# Substitutions in a minibinder against lumazine synthase

The target was 6,7-dimethyl-8-ribityllumazine synthase from Acidimicrobiia, an enzyme of riboflavin biosynthesis. The site combined a helix face, an exposed strand edge and nearby loops.

Target sequence: MASGDERPSPPTTLSGKGLRIAVIRASWNATIVDRLMAGTERALSDFDVDIAERVSVPGCFEIPLACRTLALSGNFDAIIAIGAIIRGETTHYEIVSNVAASGIQAVQLETGIPIAFGVLSVESQDQARARSEGAGGHNVGAEAARVAVEMAQLTADWR

Starting 91-residue minibinder: GEYEVYGYLESGYNDRRTFTLFIKNKEGEIVMIAFFNVEIKDDDEYEILSSSFFTPDDELIEPEDLEDEEYSEEFKLVEEAAKEFLKENRR

All structures and effects on binding here were computational predictions, not measurements. Each design was made from, and compared with, the best design so far.

## S11K

Binder loop residue Ser11 lay against target Val55 and made backbone hydrogen bonds with Arg54 and Ser56. S11K did essentially nothing to predicted binding and was not kept. Lysine leaned on target Glu53 and preserved the backbone bonds, which probably mattered more than the side chain.

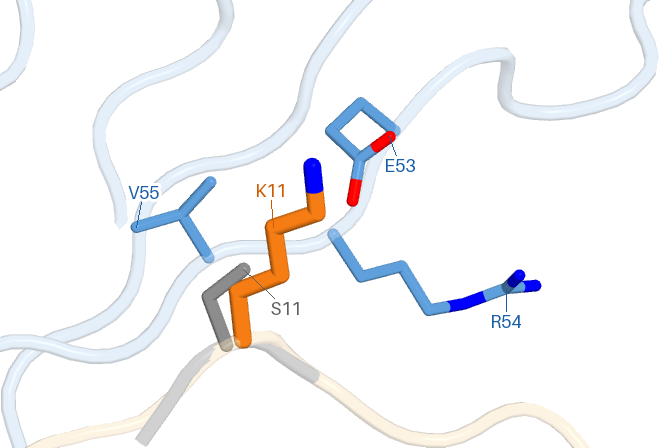
S11K near target Glu53, Arg54 and Val55, with the old side chain gray, the new one orange and target residues blue. These views use one predicted model apiece and draw its polar contacts as dashes; the text counts only contacts that most of the models share.

## E59M

Glu59, in another binder loop, only grazed target Gly134 and Ala135. The computed verdict on E59M was a probable impairment. The complex could not be modelled confidently, perhaps because a hydrophobic side chain suited this stretch of target backbone poorly.

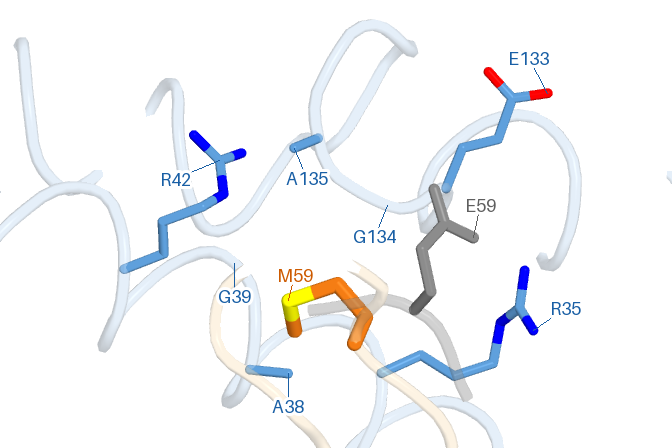
E59M laid onto the earlier pose, near target Arg42, Gly134 and Ala135.

## D58Y

Binder loop residue Asp58 touched target Ala38 and Gly134 and formed a salt bridge with Arg42. Predicted binding improved after D58Y, which became the best design so far.

Tyrosine lay across target Ala38, Glu41 and Arg42, and binder Glu59 gained a hydrogen bond to the Ala135 backbone. Covering the helix with a ring apparently outweighed losing the salt bridge and some backbone bonds elsewhere.

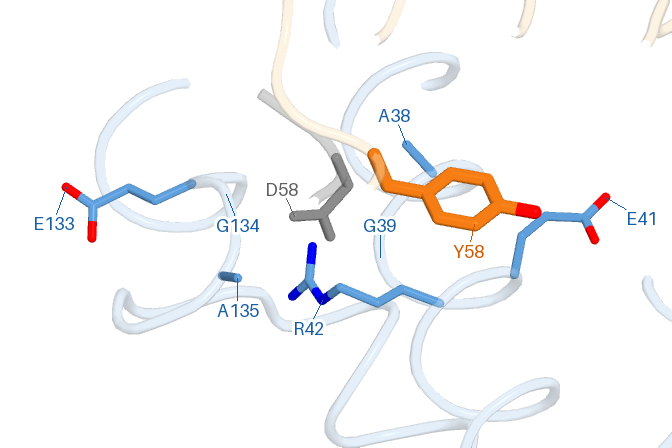
D58Y near target Ala38, Glu41 and Arg42.

## I33Q

Ile33, on the binder's third strand, had no consistent target contact. The I33Q form was predicted to grip far less tightly, with no reliable docking arrangement. Contacts did not explain this, though isoleucine may have supported the binder's own fold.

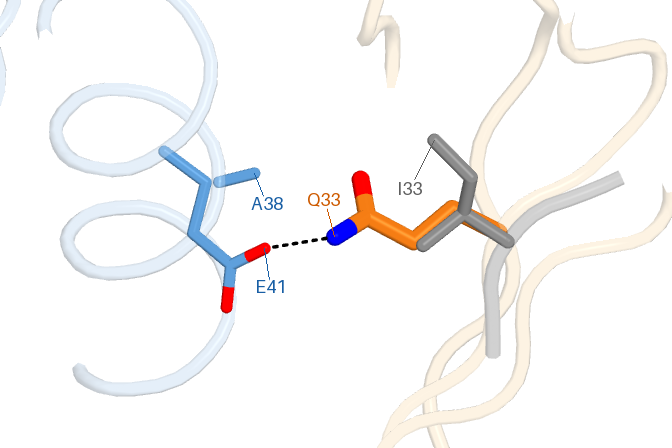
I33Q near target Ala38 and Glu41.

## S52A

Ser52, on the binder's fourth strand, sat against target Asp34 and hydrogen-bonded to it. S52A severely impaired computed binding and left the pose uncertain. Alanine is essentially serine without its hydroxyl, so that group was probably an important partner for the carboxylate.

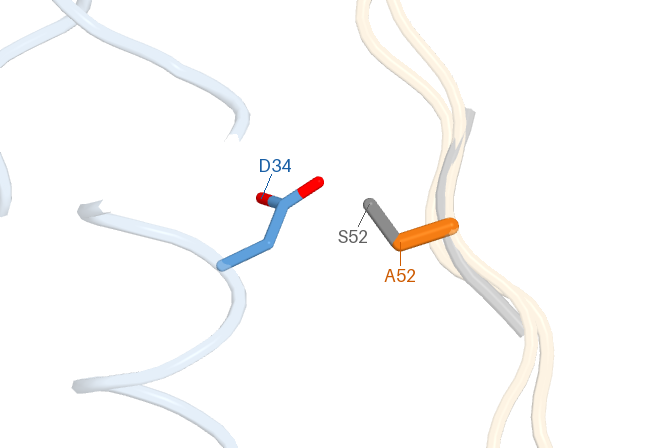
S52A laid onto the earlier pose, beside target Asp34.

## Y13F

Binder loop residue Tyr13 rested on target Ser27, Val57 and Pro58. Y13F reduced predicted binding. Phenylalanine kept those contacts and added Ser56, so lost packing at this position was not the explanation. The hydroxyl may have suited this partly polar patch.

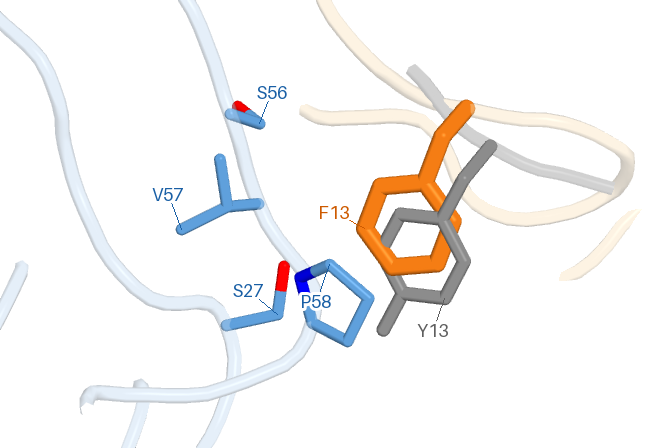
Y13F among target Ser27, Ser56, Val57 and Pro58.

## E59S

With Tyr58 in place, binder Glu59 lay against target Gly134 and Ala135 and hydrogen-bonded to the latter's backbone. E59S was a probable impairment in the model. Serine only brushed those residues and was presumably too short to maintain the bond.

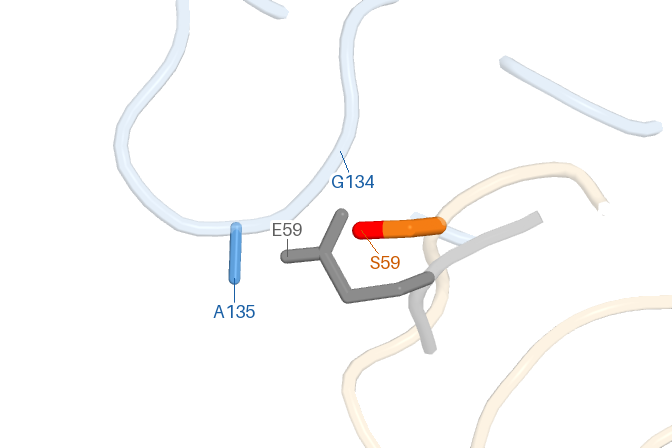
E59S beside target Gly134 and Ala135.

## F35V

Phe35, on the binder's third strand, covered target Asp34, Met37 and Ala38. Predicted binding deteriorated after F35V. Valine barely reached Asp34, and new hydrogen bonds elsewhere evidently did not make up for uncovering the hydrophobic part of the helix.

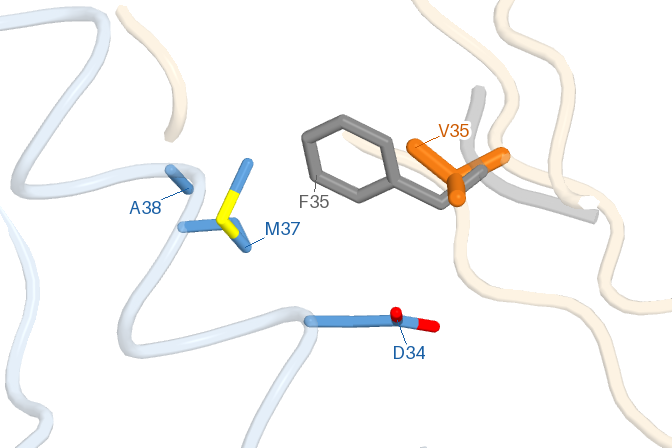
F35V facing target Asp34, Met37 and Ala38.

## F35Y

The same binder ring, lying over target Asp34, Met37 and Ala38, next received a hydroxyl. The F35Y form was expected to grip about as tightly, so Phe35 stayed. Tyrosine covered the same residues, suggesting that the ring did the work and the hydroxyl was merely tolerated.

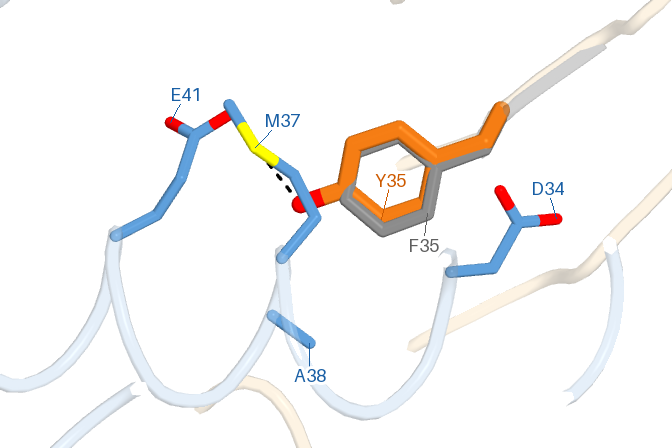
F35Y near target Asp34, Met37, Ala38 and Glu41.

## E59L

Binder Glu59, still bonded to the target's Ala135 backbone, was changed to leucine. E59L sharply impaired predicted binding, and no trustworthy pose emerged. With methionine and serine also faring worse, the position seemed to need both reach and a polar tip.

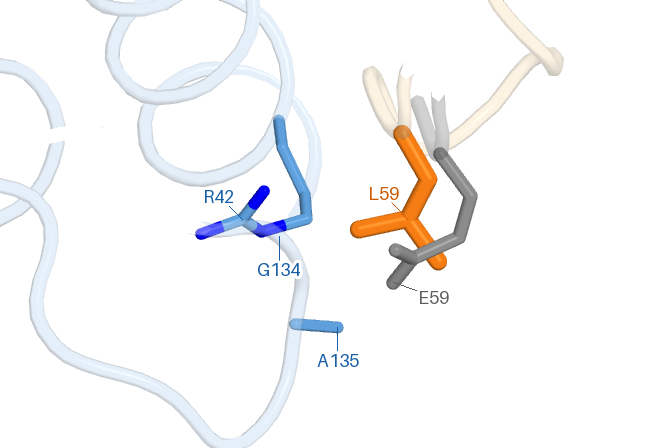
E59L laid onto the earlier pose, near target Arg42, Gly134 and Ala135.

## F54I

Phe54, on the binder's fourth strand, pressed against target Arg35 and Ala38. F54I reduced computed binding and left the binder's placement unclear. Hydrophobicity alone seemed insufficient: a branched side chain probably could not cover the helix as a flat ring did.

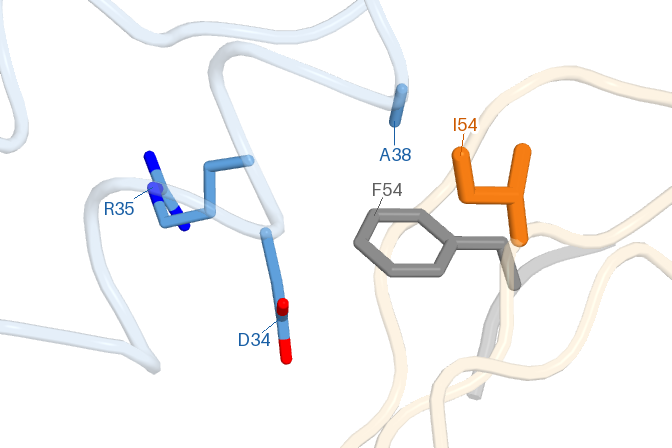
F54I laid onto the earlier pose, near target Asp34, Arg35 and Ala38.

## Y13E

Binder Tyr13, resting on target Ser27, Val57 and Pro58, was replaced with an acidic residue. The prediction for Y13E was a probable impairment. Glutamate made no lasting target contact. Taken with Y13F, this suggested that tyrosine's combination of ring and hydroxyl suited the patch better than a bare ring or a charge.

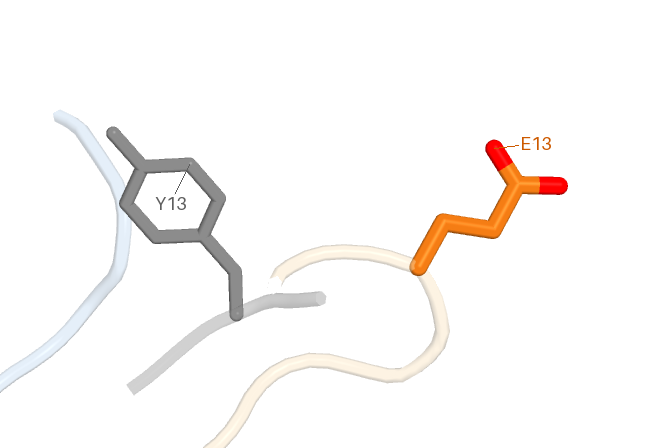
Y13E with the old binder laid onto the new pose and no target residue close enough to draw.

## Y58N

Binder Tyr58 spanned target Ala38, Glu41 and Arg42. Predicted binding deteriorated greatly after Y58N, with no dependable model of the complex. Asparagine offered neither tyrosine's broad surface nor the original aspartate's charge, which may explain why it fared so poorly.

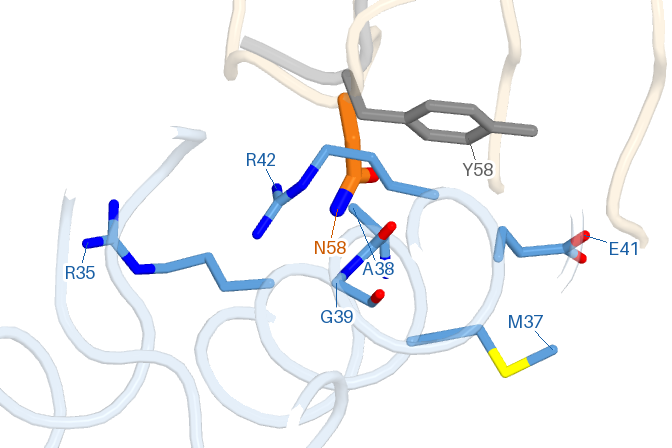
Y58N laid onto the earlier pose, near target Ala38, Glu41 and Arg42.

## E10D

Binder loop residue Glu10 had initially touched target Arg25, Arg54 and Val55, but had no stable contact in the D58Y design. The E10D form was predicted to grip more tightly and became the best design so far.

Aspartate settled against target Arg54, Val55 and Ser56, hydrogen-bonding to Ser56. Binder Ser11 gained a hydrogen bond to Glu53, while Tyr13 lost its contacts. The shorter side chain probably fitted closer to the strand edge.

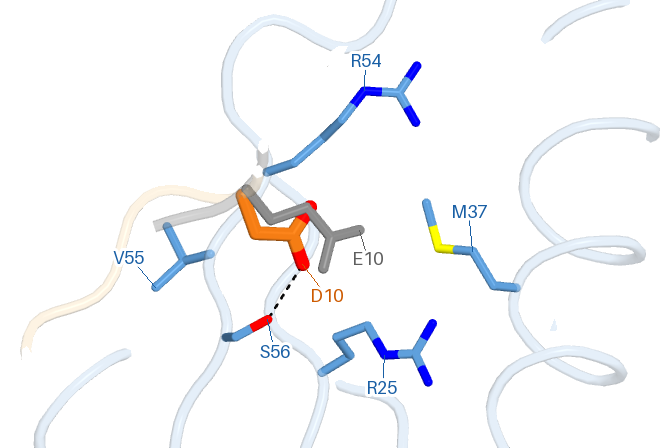
E10D near target Arg54, Val55 and Ser56.

## P56A

Binder loop residue Pro56 did not regularly touch the target. P56A did not appreciably alter computed binding and was not kept. Alanine made no steady contact either, and although contacts shifted elsewhere, proline's rigidity appeared dispensable.

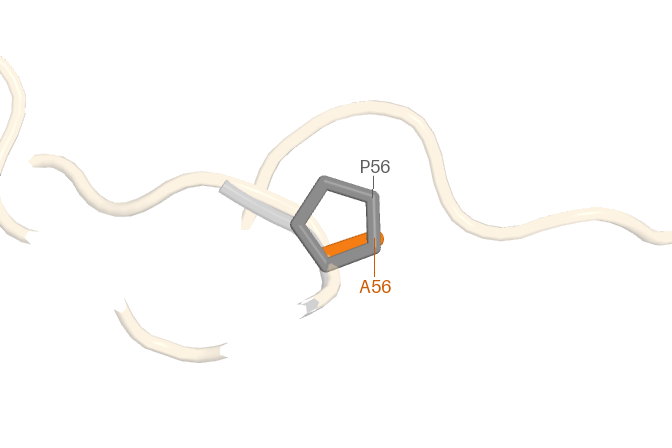
P56A, with no target residue close enough to draw.

## G12N

Binder loop residue Gly12 just skimmed target Ser56. G12N reduced predicted binding. Asparagine found no steady partner, and binder Asp10 traded its packing and hydrogen bond at Ser56 for a backbone-to-backbone bond. Glycine may have allowed a loop shape that positioned its neighbors well.

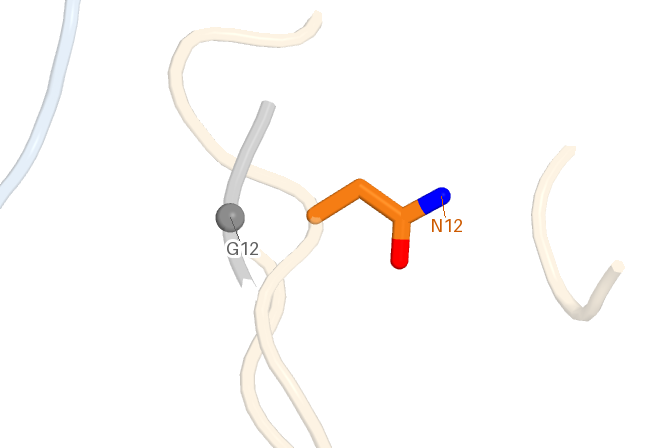
G12N with the old binder laid onto the new pose and no target residue close enough to draw.

## T20Y

Thr20, on the binder's second strand, made only glancing contact with target Glu41 and Arg54. T20Y was computed to be a probable improvement and was kept.

Tyrosine reached both Met37 on the target helix and Arg54 on the strand, plausibly filling space that threonine had left open. Binder Tyr13 returned to the target and hydrogen-bonded to Ser27, while Asp10 gave up some packing.

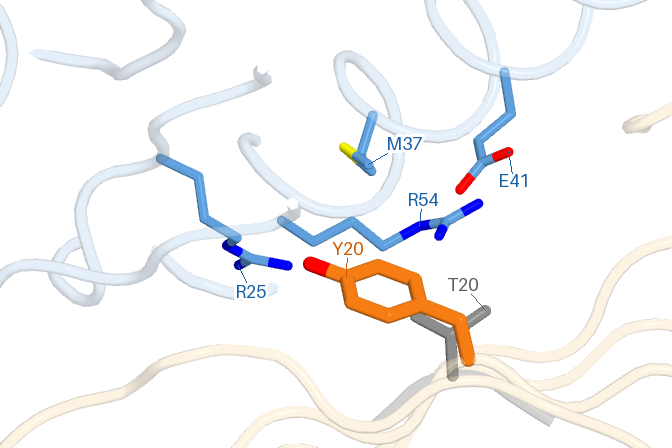
T20Y near target Met37, Glu41 and Arg54.

## What this target wants from a binder

The best design overall carried D58Y, E10D and T20Y. Its predicted binding was far better than the starting design's, and its interface was modelled with confidence.

Final sequence: GEYEVYGYLDSGYNDRRTFYLFIKNKEGEIVMIAFFNVEIKDDDEYEILSSSFFTPDYELIEPEDLEDEEYSEEFKLVEEAAKEFLKENRR

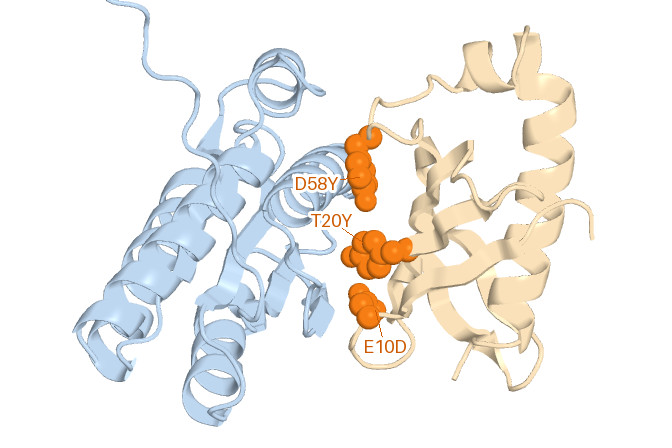
The final complex, with the target pale blue, the binder pale orange and side chains that differ from the start shown as orange spheres.

The predictions favored aromatic coverage of the target helix around Met37 and Ala38. That meant phenylalanine or tyrosine at binder position 35, phenylalanine at 54, and tyrosine at 58 and 20, with Tyr20 also reaching target Arg54.

Around those rings, they favored polar groups of the right length. Binder Ser52 bonded to target Asp34, Glu59 to the Ala135 backbone, and Asp10 to Ser56. Position 11 paired its backbone with the target strand and accepted serine or lysine, while tyrosine at 13 suited the Ser27 and Pro58 patch. Binder Tyr8 on Arg54 and Asn37 on Asp34 also contributed contacts but were never varied.

The predictions argued against replacing the interface rings with smaller side chains, removing the hydroxyl from binder Ser52 or Tyr13, and making Glu59 short or hydrophobic. They also favored retaining binder Gly12 and Ile33, which made little or no target contact but may have held the binding surface in shape.